Student: A tyrosine sits on one helix of this target, in a patch of glutamates and nonpolar side chains. The target is a hemerythrin-like metal-binding domain protein from Propionispora, and the binder is a nanobody.

Target sequence: MPFIEWNEEMVFEIADIDAHHEKLVDLINTLYERVFECENLEQERELTGHILRELRDYAIYHFSAEEELLKECHYPAYREHKREHDQFISRVGELSEEYSRGEPVLSFPTFMFLKNWLVDHILRKDSDYVAYVKKDTEL

Starting nanobody: QVQLVESGGGLVQAGGSLRLSCAASGISVRYLNMAWYRQDPGKQRALVARIFIFGYKQYDDSVKGRFTISRDNAKNTVHLQMNSLKPEDTAVYYCNARDPVTKENYWGQGTQVTVSS

Structure prediction before any mutation:
Amino acid sequence: MPFIEWNEEMVFEIADIDAHHEKLVDLINTLYERVFECENLEQERELTGHILRELRDYAIYHFSAEEELLKECHYPAYREHKREHDQFISRVGELSEEYSRGEPVLSFPTFMFLKNWLVDHILRKDSDYVAYVKKDTEL
Amino acid sequence: QVQLVESGGGLVQAGGSLRLSCAASGISVRYLNMAWYRQDPGKQRALVARIFIFGYKQYDDSVKGRFTISRDNAKNTVHLQMNSLKPEDTAVYYCNARDPVTKENYWGQGTQVTVSS
């Protein structure tokens, strides 16, 4: 059973957006499996660190693509949306650095933060902008 | 090194059609916001059409319903289908690629479109 269950409420039926969100969910689920479902964390440490960096990099890419779209469409809540993106990227960056130094940062509360942040952001913030940009764009 | 090469420009009578193509190398168009700009003599480049990474498209009001931007990720190309051309569409057209992560812009050398009345 995956840590984050992908569900119909998270689907916008915009293939590229849905694919990006599924990738973020998959990275968090893979990271969770490595930390809590593997018996030998030391053997998996280098791979776990790589997955955490991949999560950071993919989030940067996805958020940057969203931010450009929102800016070009003059989305009224652009600055608030970007601020949330920046805070998440900053936190994941800190986790990646701390993990590389051997700190025990990949705890269950950390995963609850990642899950709750991502799911809430998709369900509340991303749904708002998707409705807005349809007014002046085409698919 | 990133390179954009436009083609498909030329001379056409009013009411005619042209299809502009932009071939990219050194980078994948899949990860870029792609656009066509035009430049009139003595003026700054102006946006004609844009296709975002997510597939959303924007058009200048003067070309809506007549022009269509599209992207072919497999061929690493972007196109501008230009229908119902008017003399006012005469310009040099440039392909633009924008990387939203690095904030870099890449430009082609441009292709001339001339619409005769």

Tutor: That is the target's Tyr61, numbering each chain sequentially rather than by an antibody scheme. All structures and binding effects here are computed, not measured.

Student: The first substitution is F54L, in CDR2. The binder's Phe54 lies against the target's Asp16, Ile17, His20, His62, Ala65 and Glu66. What happens?

Tutor: The design ranks higher and becomes the best design so far. Leu54 keeps Ile17, His20, Ala65 and Glu66 but lets go of Asp16 and His62, while the binder's Gln58 gains contact with the target's Thr137. A smaller nonpolar side chain probably fits more comfortably between these helices.

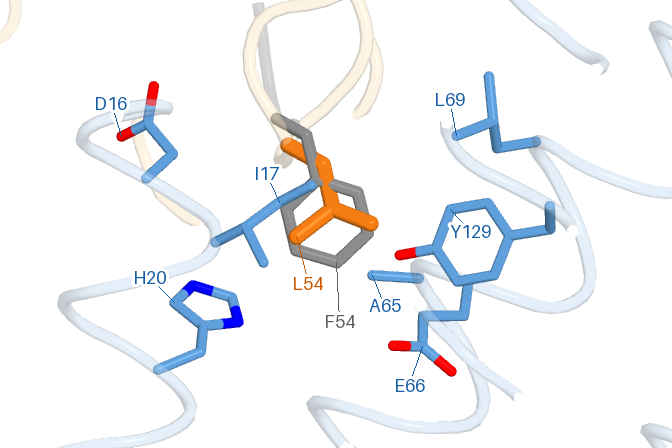
F54L near the target's Ile17, His20, Ala65 and Glu66, with the old side chain gray, the new one orange and target residues blue. Only one of the repeated predictions is pictured each time, with dashes for its possible hydrogen bonds; the description keeps to bonds found in a majority of the models.

Student: With Leu54 in place, what about R30F in CDR1? Arg30 only grazes the target's Tyr61.

Tutor: It is predicted to be harmless, but no real gain, so Arg30 stays. Phe30 rests against Tyr61 and hydrogen-bonds to it through the backbone, yet these added contacts seem to count for little.

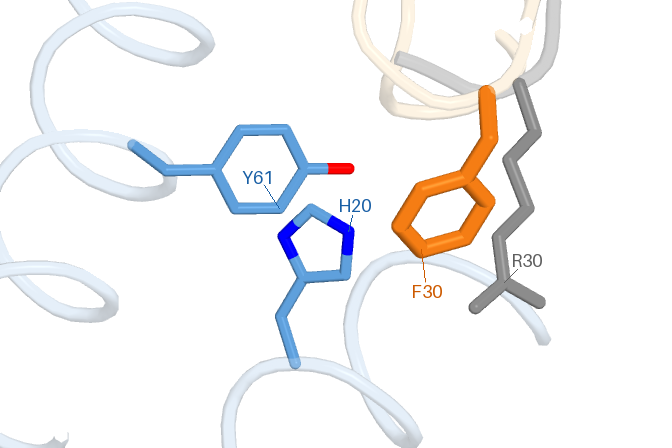
R30F beside the target's His20 and Tyr61.

Student: Next is Y56D. The binder's Tyr56 touches the target's Ile17, Leu69, Val133, Thr137 and Leu139.

Tutor: That ranks far lower, and the prediction cannot place the binder reliably. Those neighbors are mostly nonpolar, so a short, charged aspartate probably covers them poorly and is costly to bury.

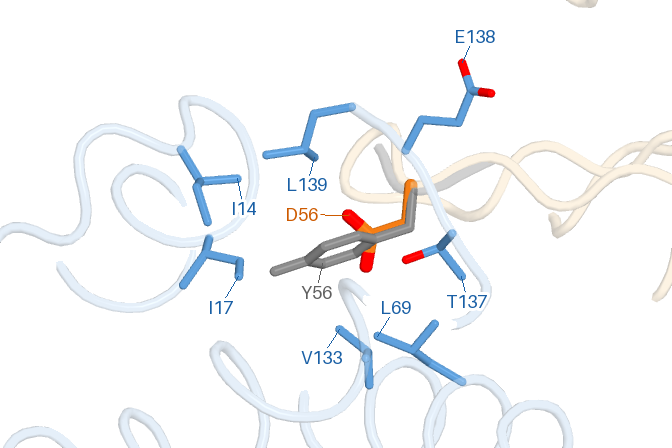
Y56D overlaid on the earlier pose, among the target's Ile17, Leu69, Val133 and Leu139.

Student: And I53E, where the binder's isoleucine leans on the target's Tyr61 and Ala65?

Tutor: The calculation strongly disfavors it and finds no convincing arrangement for the complex. An aromatic ring and a methyl group likely make poor partners for a carboxylate, especially on an already acidic helix.

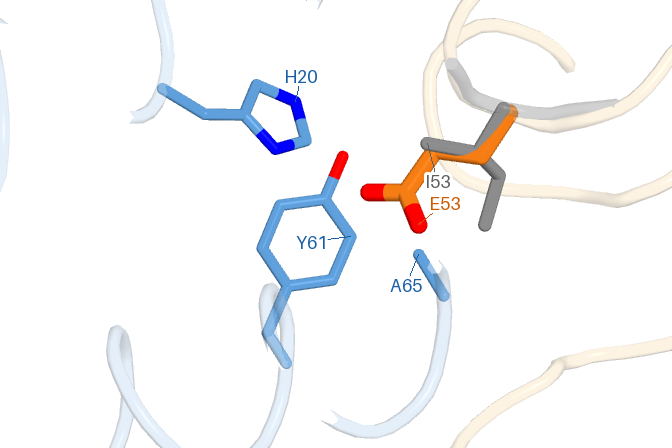
I53E overlaid on the earlier pose, by the target's Tyr61 and Ala65.

Student: The binder's Tyr59 rests on the target's Glu138. How does Y59L fare?

Tutor: It ranks about level, and Tyr59 is kept. Leu59 hardly reaches Glu138, which suggests that this side-chain contact contributes little.

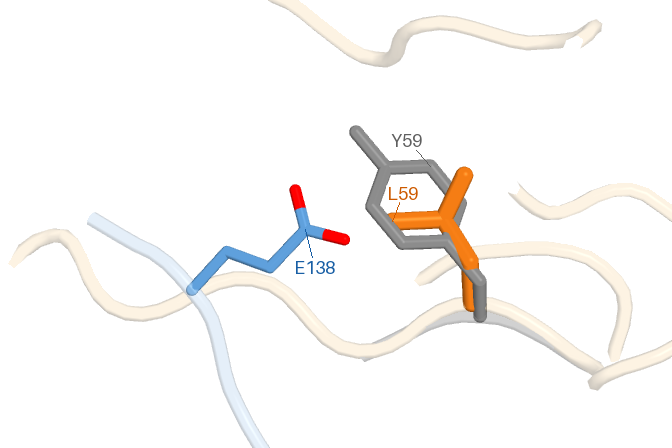
Y59L next to the target's Glu138.

Student: In CDR3, Arg98 forms a salt bridge with the target's Glu68. What does R98Q do?

Tutor: It is predicted to be very harmful, leaving the binding position uncertain. Glutamine can hydrogen-bond but has no positive charge, so the charge pairing with Glu68 appears to matter.

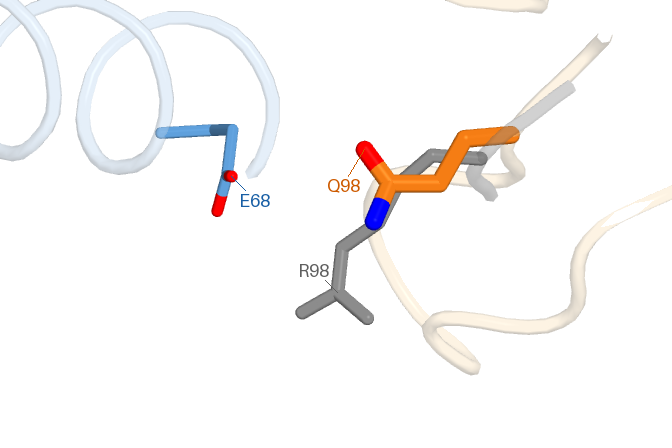
R98Q beside the target's Glu68.

Student: Y56N puts a neutral amide where the tyrosine meets the target's Ile17, Leu69, Val133, Thr137 and Leu139. What then?

Tutor: This design ranks far below the best design so far, with no dependable placement. Aspartate's charge therefore seems not to be the whole problem, since asparagine is also short and polar.

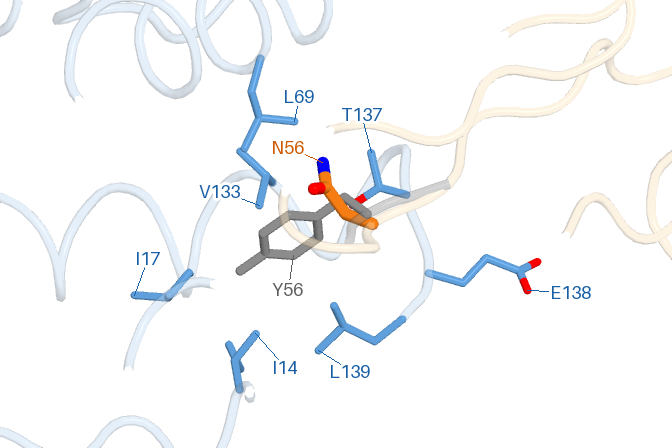
Y56N overlaid on the earlier pose, near the target's Ile17, Leu69, Val133 and Thr137.

Student: How about L54E? The binder's Leu54 sits against the target's Ile17, His20, Ala65 and Glu66.

Tutor: It is heavily disfavored by the calculation, which settles on no trustworthy complex. Glutamate would replace nonpolar contact with a negative charge close to the target's Asp16 and Glu66, probably repelling them.

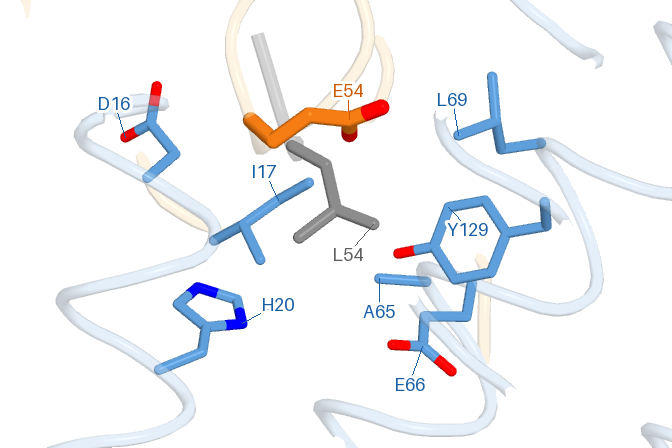
L54E overlaid on the earlier pose, near the target's Asp16, Ile17 and Glu66.

Student: Val101 in CDR3 touches the target's Ile60 and Tyr61. What is predicted for V101W?

Tutor: The design ranks much lower, and its docking is unresolved. Tryptophan is also largely nonpolar, so the likelier trouble is bulk: there may be no room for its rings against this helix.

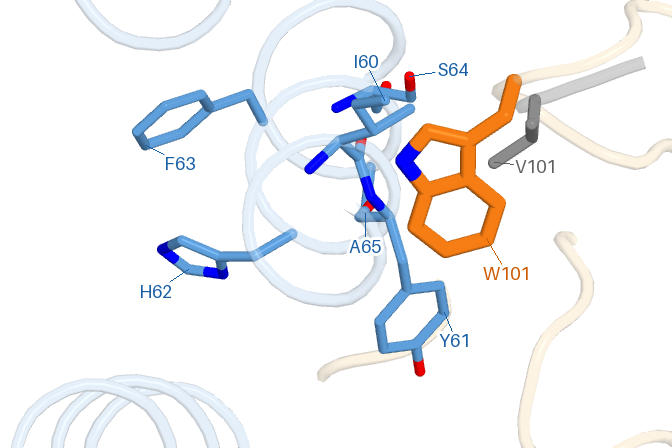
V101W overlaid on the earlier pose, along the target's Ile60, Tyr61 and Ser64.

Student: Now L54Y, again replacing the leucine that contacts the target's Ile17, His20, Ala65 and Glu66?

Tutor: It is predicted to be very harmful. Tyr54 keeps those contacts, adds the target's Asp16 and Leu69, and hydrogen-bonds to His62, including its backbone. However, the binder's Tyr56 loses the target's Ile17, and Gln58 loses Thr137. The larger, hydroxyl-bearing ring may wedge in at its neighbors' expense, so more contacts at one position need not improve a design.

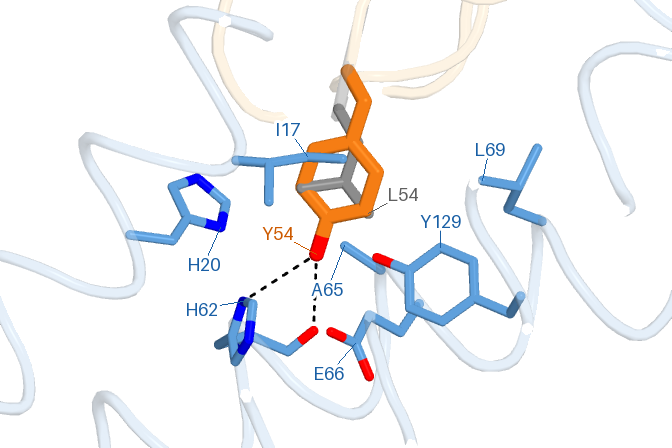
L54Y among the target's Ile17, His20, His62 and Leu69.

Student: The binder's Lys57 makes a backbone-to-backbone hydrogen bond with the target's Glu138. What about K57L?

Tutor: That ranks lower. The hydrogen bond disappears, and Leu57 merely brushes the target's Thr137 and Glu138. The binder's Arg50 also loses its close packing with the target's Glu72, and Gln58 slips off Thr137. Leucine has the same backbone groups, so the effect is presumably indirect, through a local shift or the loss of positive charge near an acidic loop.

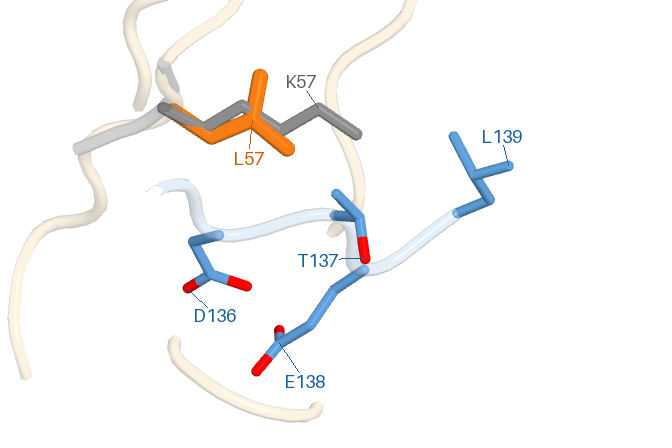
K57L alongside the target's Asp136, Thr137 and Glu138.

Student: I53V shortens the isoleucine that meets the target's Tyr61 and Ala65. How does it compare?

Tutor: The calculation is about indifferent, so Ile53 remains. Val53 holds both contacts, though the binder's Val101 loses the target's Ile60. Set beside the glutamate result, this suggests that nonpolar character matters more here than exact length.

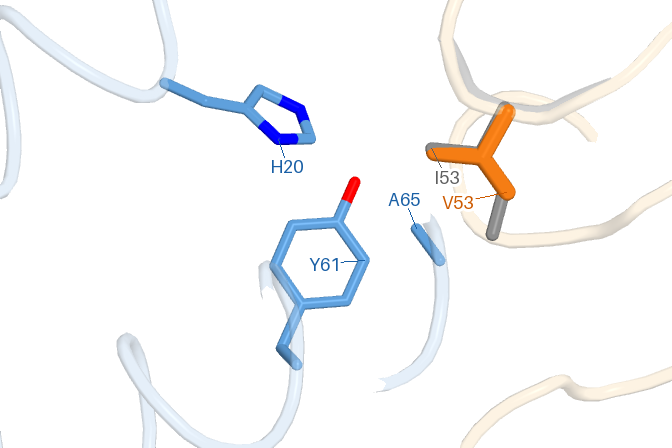
I53V by the target's Tyr61 and Ala65.

Student: With Y56H, an imidazole replaces the ring lying on the target's Ile17, Leu69, Val133, Thr137 and Leu139. What follows?

Tutor: It is strongly disfavored by the calculation, and no reliable binding mode emerges. Histidine is aromatic, but probably too small and polar to stand in for tyrosine on this surface.

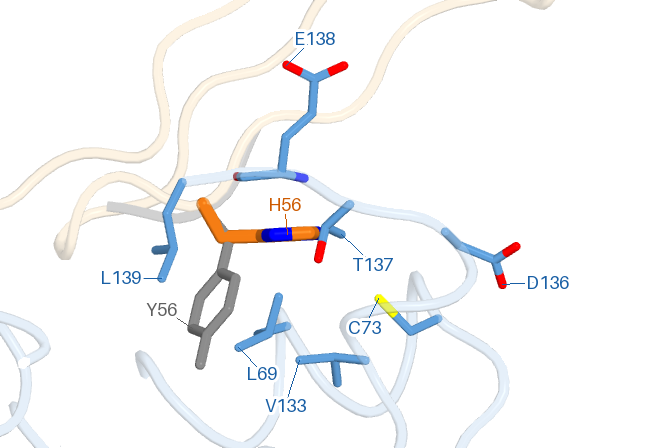
Y56H overlaid on the earlier pose, near the target's Leu69, Val133, Thr137 and Leu139.

Student: In the best design so far, the binder's Gln58 touches the target's Thr137. What does Q58R do?

Tutor: It is predicted to be helpful, and this design, carrying F54L/Q58R, becomes the best design so far. Arg58 keeps Thr137 and also lies against the target's Glu72, forming a salt bridge. Its length and positive charge likely suit this acidic edge, where the binder's Arg50 already pairs with the same glutamate.

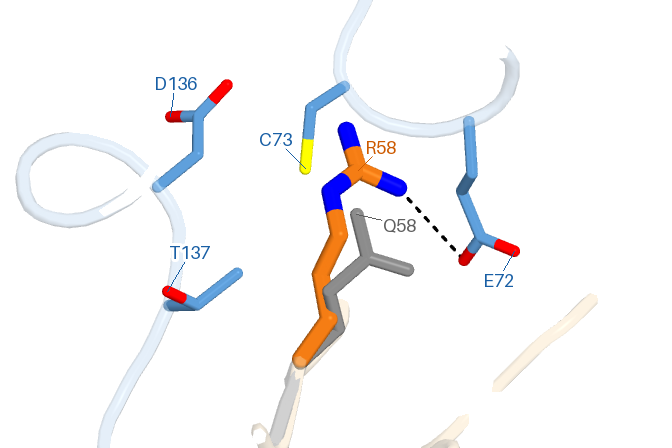
Q58R near the target's Glu72, Asp136 and Thr137.

Student: From there, R58Y replaces the arginine that bridges to the target's Glu72 and touches Thr137. How does that rank?

Tutor: It ranks lower, so Arg58 stays. Tyr58 makes only glancing contact with the target's Glu72 and Asp136, and the salt bridge is gone. That points to charge and flexible reach, rather than size alone, as arginine's advantage.

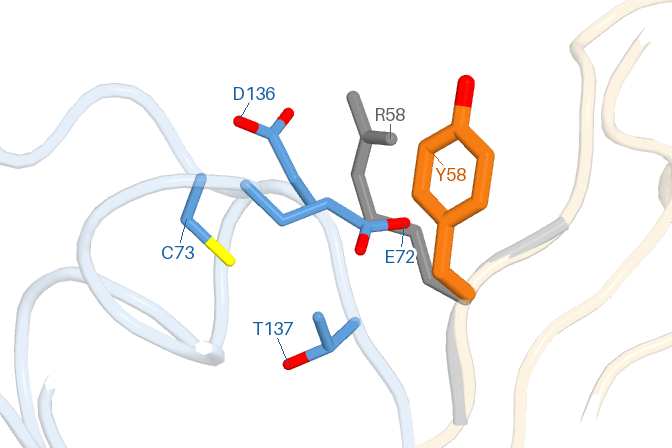
R58Y near the target's Glu72, Asp136 and Thr137.

Student: What about Y56S? Tyr56 still contacts the target's Ile17, Leu69, Val133, Thr137 and Leu139.

Tutor: The design ranks far lower, without a credible position for the binder. Serine offers a hydroxyl, but presumably cannot supply the reach or nonpolar surface of the ring.

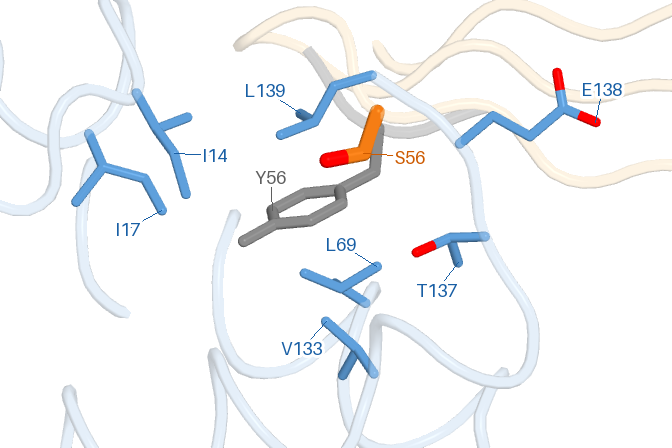
Y56S overlaid on the earlier pose, among the target's Ile17, Leu69, Val133 and Leu139.

Student: And Y56G, which removes the side chain touching those same target residues?

Tutor: It is predicted to be very harmful. Gly56 only skims the target's Thr137, Glu138 and Leu139, leaving Ile17, Leu69 and Val133 out of reach. The binder's Arg58 gains a salt bridge with the target's Asp136, which evidently does not compensate. Since glycine adds no polar side chain, the lost packing probably explains much of the harm throughout this position's variants.

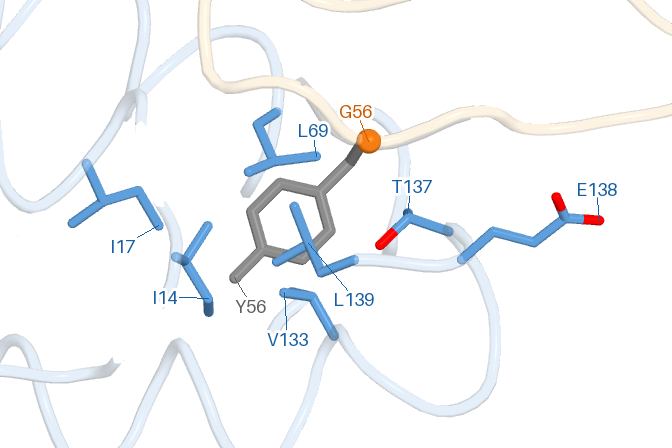
Y56G near the target's Val133, Thr137, Glu138 and Leu139.

Student: In CDR1, Tyr31 lies against the target's Tyr61. What happens with Y31E?

Tutor: The calculation sharply disfavors it and cannot locate the binder with confidence. Glutamate likely gives up useful contact between the two tyrosines while bringing negative charge to an acidic face.

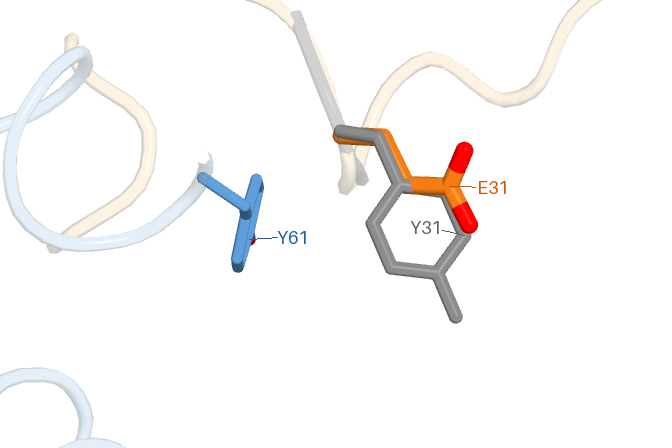
Y31E overlaid on the earlier pose, next to the target's Tyr61.

Student: Which design comes out best overall?

Tutor: The one with F54L/Q58R, which ranks higher than the start and has a confidently predicted interface.

Final nanobody: QVQLVESGGGLVQAGGSLRLSCAASGISVRYLNMAWYRQDPGKQRALVARIFILGYKRYDDSVKGRFTISRDNAKNTVHLQMNSLKPEDTAVYYCNARDPVTKENYWGQGTQVTVSS

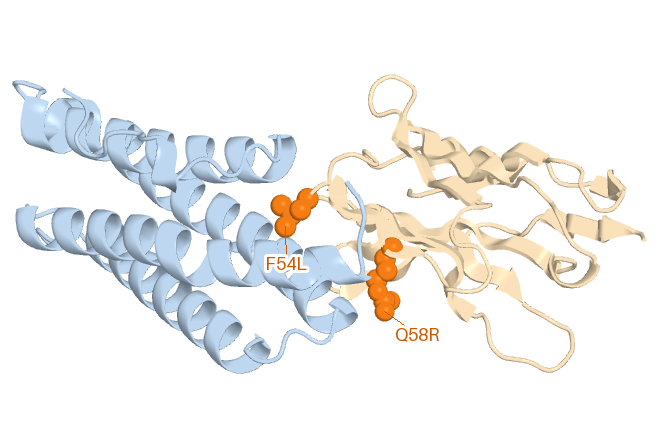
The whole final complex, with the target pale blue, the binder pale orange and the F54L/Q58R side chains as orange spheres.

Student: So what does this target want from a binder?

Tutor: The predictions favor nonpolar packing bordered by positive charge. Binder position 56 needs broad coverage of the target's Ile17, Leu69, Val133 and Leu139, which tyrosine provides, though no other large nonpolar residue is examined there. Position 54 does best with a compact leucine. Around the target's Tyr61, they favor Tyr31, isoleucine or valine at 53, and valine over tryptophan at 101.

For the target's acidic residues, they favor Arg58 against Glu72, Arg98 against Glu68, and keeping Lys57 with its backbone bond to Glu138. The binder's Arg50 and Lys103 also bridge to Glu72 and Glu68 respectively, but their separate worth is untested. Positions 30 and 59 look tolerant.

The predictions disfavor acidic side chains at 31, 53, 54 and 56, small or more polar replacements for Tyr56, tyrosine at 54, excess bulk at 101, and giving up the positive residues at 57, 58 or 98.